# Substitutions in a minibinder against a luciferase-like domain-containing protein

Target, a luciferase-like domain-containing protein: MRAAVSIGLAGTTDHDLLRALAPRLERLGFDGVWLNDVPGGDSLAGLRAVAEVTDRLRLATGVIPLDRQPAASLDLGGLPVERTTVGIGSGGSRHPLGVVADGIAELRGRTDAAIAVGALGPRMRRLAARQADAVVLNWLTPAAAEQAMAELRRDAGDRADRVRGVLYVRTIADAAARAALRREADRYGSFPSYAANFARLGVQPMDATIDRGERLAAYDVVDEVVLRAITADGTLDELERFADEAARWRTSLA

Starting binder: MKLTDEDLKELYYLMFGGYPPGPNDYENHKKADKAYEKAKKEFGLEDLVKKVEDFGNKHEDEDFD

Structure prediction before any mutation:
Amino acid sequence: MRAAVSIGLAGTTDHDLLRALAPRLERLGFDGVWLNDVPGGDSLAGLRAVAEVTDRLRLATGVIPLDRQPAASLDLGGLPVERTTVGIGSGGSRHPLGVVADGIAELRGRTDAAIAVGALGPRMRRLAARQADAVVLNWLTPAAAEQAMAELRRDAGDRADRVRGVLYVRTIADAAARAALRREADRYGSFPSYAANFARLGVQPMDATIDRGERLAAYDVVDEVVLRAITADGTLDELERFADEAARWRTSLA
Amino acid sequence: MKLTDEDLKELYYLMFGGYPPGPNDYENHKKADKAYEKAKKEFGLEDLVKKVEDFGNKHEDEDFD
């Protein structure tokens, strides 16, 4: 695969679990770990826990909602700048483009870390293509991802530094997790923005998942695939097996 | 059902705005969610998407932010 392959975990993942898992992710040759922000979690603190036990693994939030956590308030201390990507999004803001544009400007004044922007709709994708270091895409089929990447290149224009296209894909490595994957897909398909996106694309949420290893190769149309790990019970043992299997998928594409 | 321009703008933000809210962010949009569900039942999802998208396209020169 030419695309980088990273592992995605919930920002609520226990920090001792992150410390136990992250060295394995690094040894297996994954490019990075992405923690998504949810209420009750602290994705930056989770990344600090990963940083403590890794030397090279890239560290990213995917993504911090700026309406709940303003860019000026983010605690970026203790993160190795050269390995860190601060992923942001508008959250539930009623001024999503403005909040994100202001957030990028604020973070550029505070850190040299890369900035990623979560974007599903075309206006946010264009803003991210012009002003961010990466665009975080979500819930796209391989065909839709290829089209989104073409749009990203077009929206970036003559920009000297290439913006990265990063795609989150809900992924299972074990059939025991299929019910959890379907629940996740159904939940996202019920939310207006995702439902509208799926309707516009003419696809179902499950079409935008990796429910078997053979599907990974089709996503080699983006710059980075984040395998968002779905397991039956969220245990360390399940996540270690997930990482081992995903690494085998990546190697078999050679 | 009649969708006002304010309804369509709210639906546009909910359905086509920047990075859409994650599942845990929709509490901040409960009123818009109720309007969305009512409109979806009235028009069907595909027709609603087109109505809201057409509204956004007709106002593409306006700053919705």

All structures and outcomes described here were obtained by computation, not by experiment.

## 1. D33L

Binder Asp33, in helix 3, only grazed target Pro192. Replacing it with leucine raised predicted affinity greatly, and the mutant became the current lead. Leu33 was just as marginal a contact, but binder Asn28 and His29 now packed against target Arg94, with Asn28 adding a backbone hydrogen bond. The benefit may therefore have been indirect, arising from a better-seated neighbouring loop.

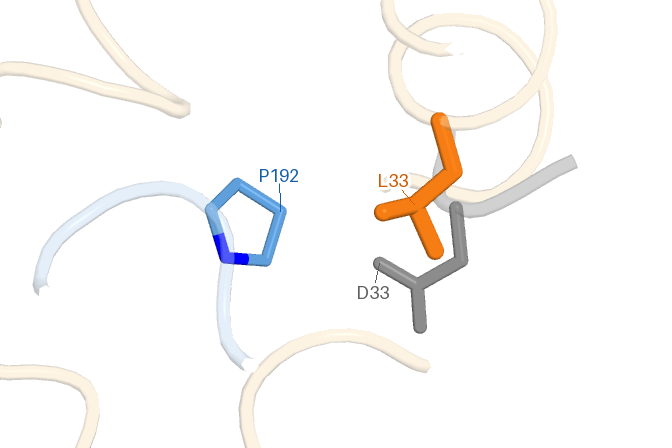
D33L beside target Pro192, with the old side chain in gray, the new one in orange and target residues in blue. Here and below, any dashes link polar atoms that lie close in one sampled model; the text goes by what most predictions agree on, which may be fewer bonds.

## 2. H29N

Binder loop residue His29 lay against target Arg94 and hydrogen-bonded to the backbone of target Gly92. Carrying H29N, the binder was predicted to bind less readily, and histidine was retained. Asn29 hydrogen-bonded to Arg94, which apparently did not make up for the lost ring packing and Gly92 bond.

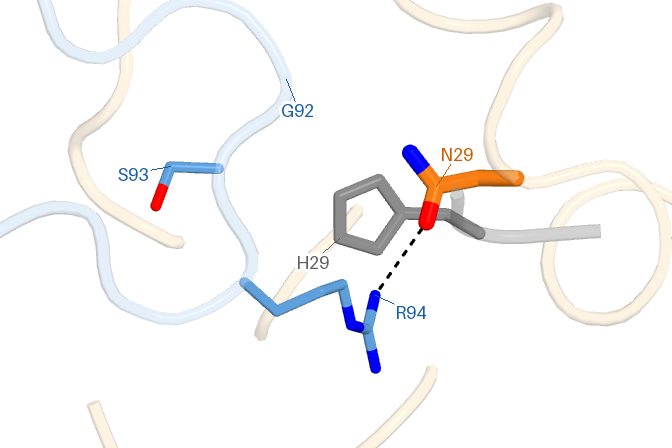
H29N with target Gly92, Ser93 and Arg94.

## 3. Y19F

Binder loop residue Tyr19 nestled among target Val63, Gly118, Ala119 and Asn138, hydrogen-bonding to the last. Once Y19F was introduced, the modelled interaction persisted essentially unaltered, and the current lead stood. Phe19 kept the packing without the hydrogen bond, suggesting that the hydroxyl added little.

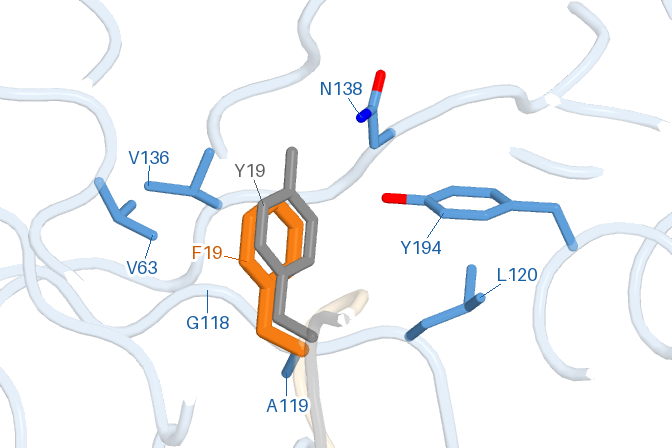
Y19F among target residues including Val63, Gly118, Ala119 and Asn138.

## 4. F64L

Phe64, in the binder's C-terminal loop, rested on target Arg123. Of the current lead and the F64L mutant, neither was clearly the better predicted binder, so phenylalanine stayed. Leu64 rested on the same arginine, a contact that seemed not to require an aromatic ring.

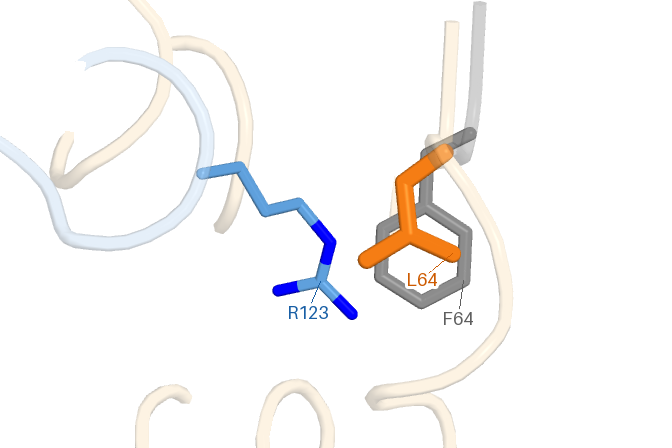
F64L beside target Arg123.

## 5. Y26F

Binder Tyr26, in helix 2, packed against target Phe191 and Pro192. The Y26F mutant roughly kept its predicted affinity and was not adopted. Phe26 preserved these contacts, as expected if the ring, rather than its hydroxyl, served this nonpolar patch.

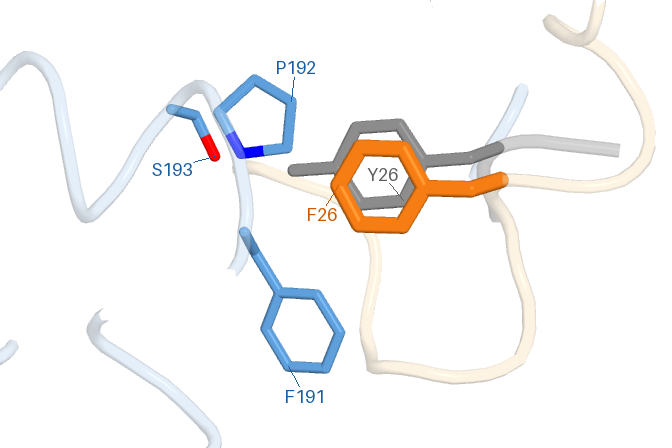
Y26F with target Phe191, Pro192 and Ser193.

## 6. P20L+Y26L

Binder loop residue Pro20 sat against target Ser193, and binder Tyr26 against target Phe191 and Pro192. Relative to the current lead, P20L+Y26L was expected to bind about equally, and neither substitution was kept. Leu20 merely brushed target Tyr194, as Leu26 did Pro192. The reduced packing did not explain the tie, and the individual effects could not be separated.

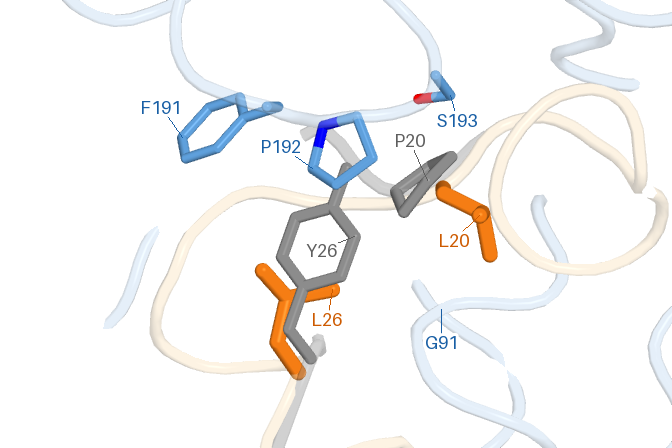
P20L+Y26L with target Gly91, Phe191, Pro192 and Ser193.

## 7. Y13F+D65E

Binder Tyr13, in helix 1, leaned on target Pro96. The binder's terminal Asp65 packed against target His95 and Leu97 and hydrogen-bonded to the target backbone at Leu97 and Gly98. Y13F+D65E left predicted affinity about unchanged and was set aside. Phe13 still met Pro96, while Glu65 kept those contacts and also reached Pro96, although its own backbone no longer bonded to His95. Both substitutions probably preserved the useful chemistry, a ring and a carboxylate.

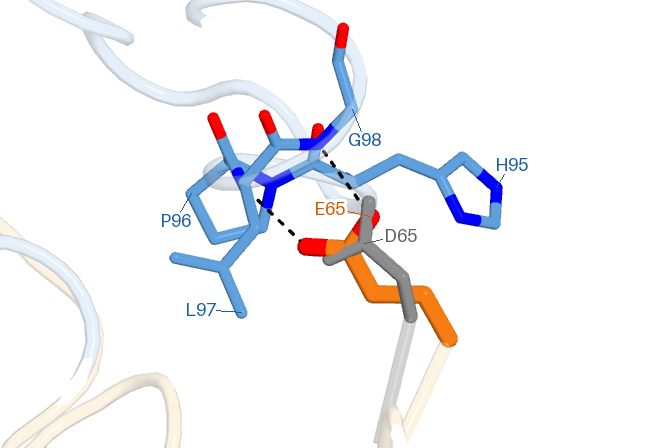
D65E with target His95, Pro96, Leu97 and Gly98.

## 8. Y36L

Binder Tyr36, in helix 3, lay against target Pro192. With Y36L, the binder was predicted to engage the target less readily, so tyrosine remained. Leu36 found no stable contact and the binder shifted. Its Tyr12 lost a hydrogen bond to target Arg123 and its Met15 left target Ala196, although its Tyr13 and Leu14 gained contacts. Leucine was plausibly too short to brace the binder against Pro192.

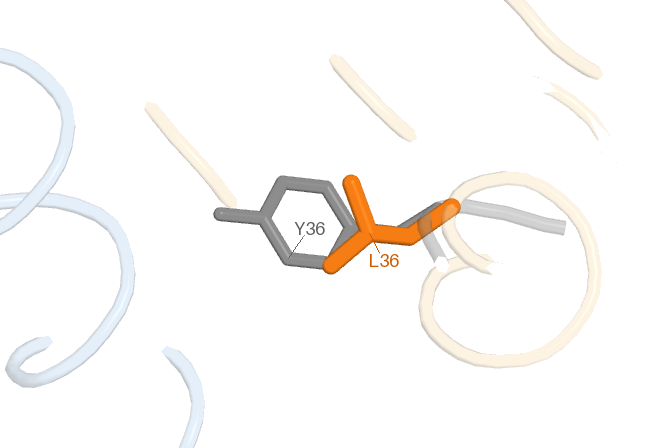
Y36L, with the old binder superimposed on the new pose and no target residue near enough to draw.

## 9. H59R

Binder loop residue His59 hydrogen-bonded through its backbone to target Arg123. After H59R was introduced, the computed interaction remained about as strong, and the current lead was unchanged. Arg59 made the same bond, presumably because a main-chain contact depends little on the side chain.

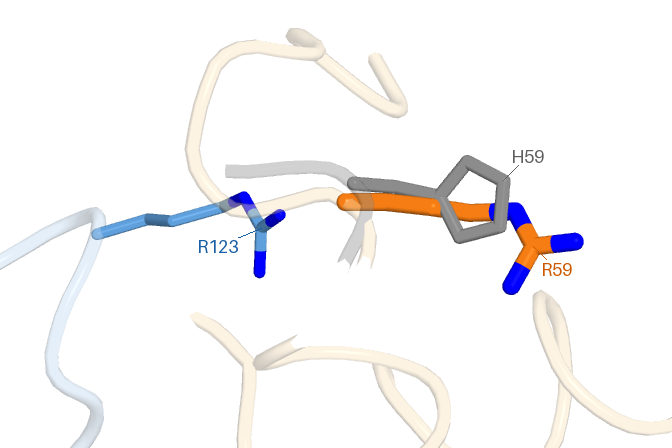
H59R beside target Arg123.

## 10. D25E

Binder Asp25, in helix 2, formed a salt bridge with target Arg68, touched target Gly91 and Gly92, and lay near the target's like-charged Asp67. Between the current lead and D25E, the prediction favoured neither, and aspartate stayed. Glu25 remained near Asp67 but lost the salt bridge and glycine contacts. Elsewhere, binder Pro23 gained packing with target Arg187, while binder Asn28 lost it with target Arg94. These changes did not readily account for the tie.

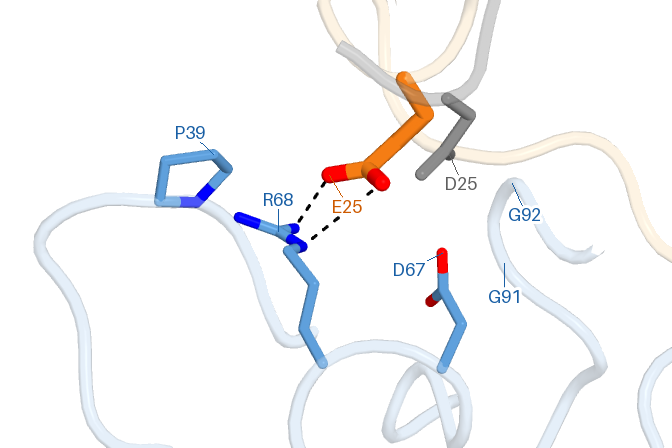
D25E with target Pro39, Asp67, Arg68, Gly91 and Gly92.

## 11. M15K

Binder Met15, in helix 1, rested on target Ala196. The M15K mutant suffered a large loss of predicted affinity and was discarded. It could not be placed reliably on the target, so its contacts were uncertain. A likely cause was the cost of burying a charge at a nonpolar contact.

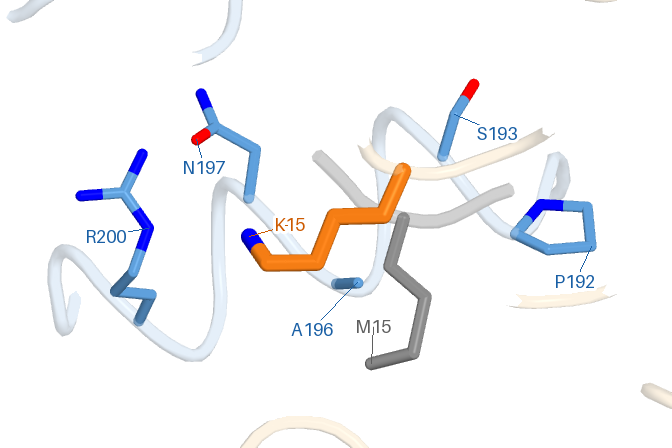
M15K with target residues including Pro192, Ala196 and Arg200.

## 12. G17L+N24E

Binder loop residue Gly17 scarcely reached target Gly121 and Met124, and binder Asn24, in helix 2, skimmed target Pro39 and Arg68. Relative to the current lead, G17L+N24E was predicted to bind better, and it became the new lead.

Leu17 packed against target Pro96, Leu97 and Arg123, while Glu24 settled on Pro39 and formed a salt bridge with Arg68. New hydrogen bonds joined binder Tyr13, Pro20 and Pro21 to target Ser93, Tyr194 and Tyr188, respectively, although binder His29 lost its bond to target Gly92. Both nonpolar burial and charge pairing may have helped, but neither substitution was tested alone.

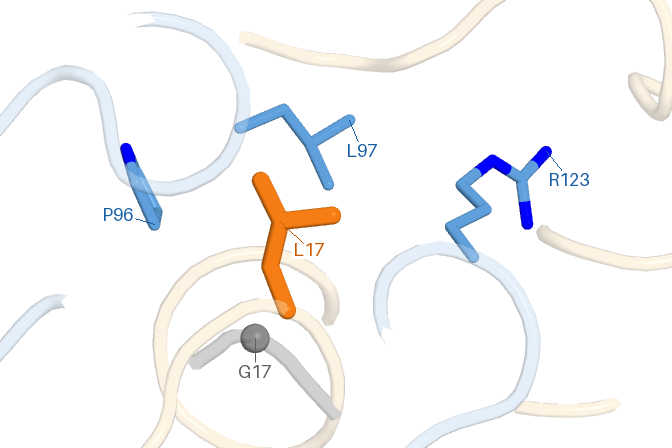
G17L with target Pro96, Leu97 and Arg123.

## 13. G18Q

Binder loop residue Gly18 lightly touched target Ser90, Pro96, Leu120 and Met124. G18Q lowered predicted affinity and was dropped. Gln18 made only glancing contacts, and although neighbouring residues found new ones, binder Pro20 and Pro21 lost their backbone bonds to target Tyr194 and Tyr188. Glycine's size or flexibility may have permitted the loop shape that supported those bonds.

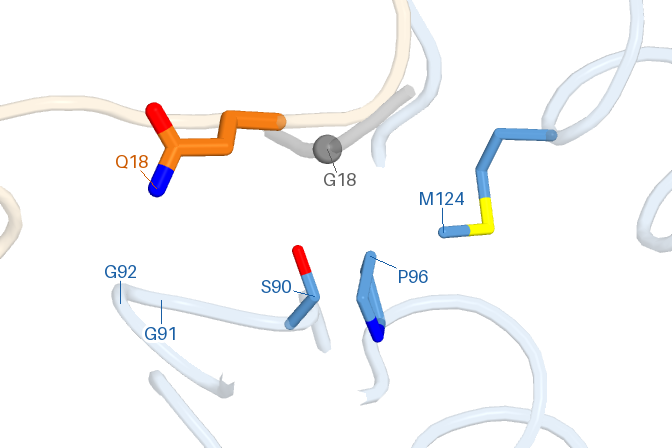
G18Q with target Ser90, Gly91, Gly92, Pro96 and Met124.

## 14. Y12M

Binder Tyr12, in helix 1, both packed against and hydrogen-bonded to target Arg123. Bearing Y12M, the binder was expected to bind less readily, and tyrosine was kept. Met12 hardly reached the arginine, and binder Leu17 slipped off target Leu97. Methionine offers neither a flat ring nor a hydroxyl, and either absence could have mattered.

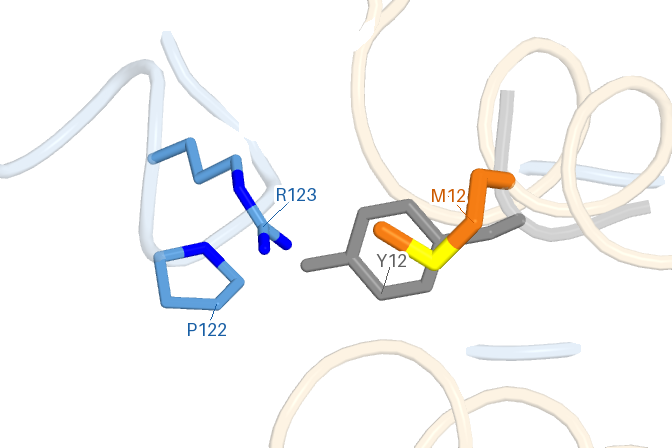
Y12M beside target Pro122 and Arg123.

## 15. V49A

Binder Val49, in helix 4, fitted against Ala196, Ala199 and Arg200 on a target helix. Once V49A was introduced, the modelled interaction weakened, so valine stayed. Ala49 reached only Ala196, and the binder's Pro20 and Pro21 backbone bonds were lost. Alanine was probably too small to fill the site, despite a new salt bridge between binder Glu53 and target Arg200.

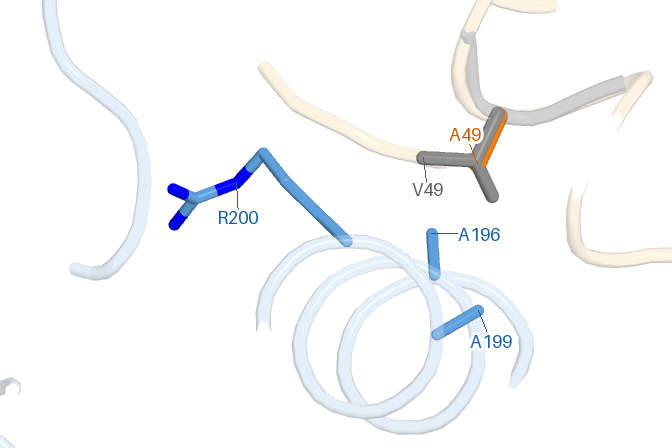
V49A with target Ala196, Ala199 and Arg200.

## 16. P21A

Binder loop residue Pro21 made a backbone hydrogen bond to target Tyr188. Of the current lead and the P21A mutant, the better predicted binder was the mutant, which was carried forward. Ala21 made the same bond, so contacts did not explain the gain. Removing the proline ring may have eased strain in the loop.

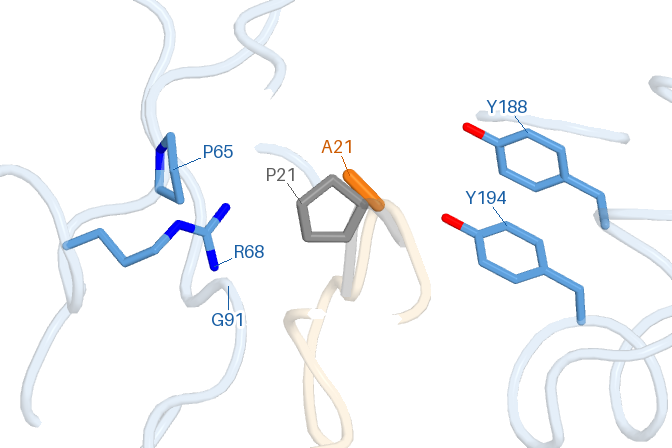
P21A with target residues including Arg68, Tyr188 and Tyr194.

## Final design and target preferences

The best design combined G17L+P21A+N24E+D33L and was predicted to bind far better than the starting binder, with a confidently modelled interface.

Final binder: MKLTDEDLKELYYLMFLGYPAGPEDYENHKKALKAYEKAKKEFGLEDLVKKVEDFGNKHEDEDFD

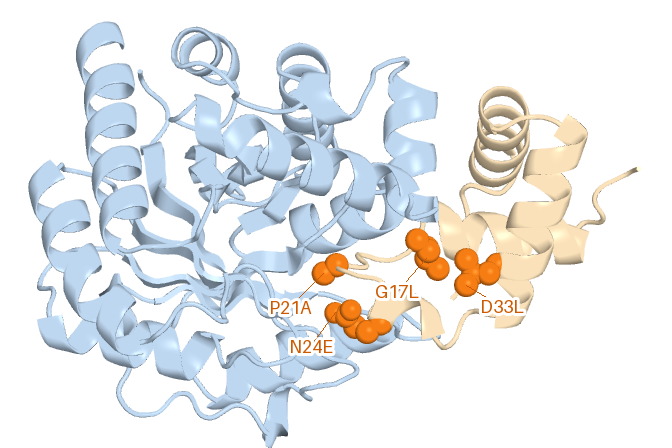
The whole final complex, with the target in pale blue, the binder in pale orange and side chains that differ from the start as orange spheres.

The predictions favoured a binder that covered the target's Pro192–Arg200 helix with a large ring at position 36 and nonpolar side chains at 15 and 49. They also favoured binder Tyr12 against target Arg123 and binder His29 against target Arg94. Binder Leu17 and Glu24 were preferred as a pair, placing a nonpolar group on target Pro96 and Leu97 and an acid beside target Arg68. Binder Gly18, Ala21 and Leu33 appeared to help indirectly.

The hydroxyls at binder positions 19 and 26 and the ring at 64 seemed dispensable, and positions 25 and 59 tolerated the substitutions tried. The predictions argued against lysine at 15 above all, and also against shrinking Val49, adding bulk at 18, or removing the rings at 12, 29 and 36.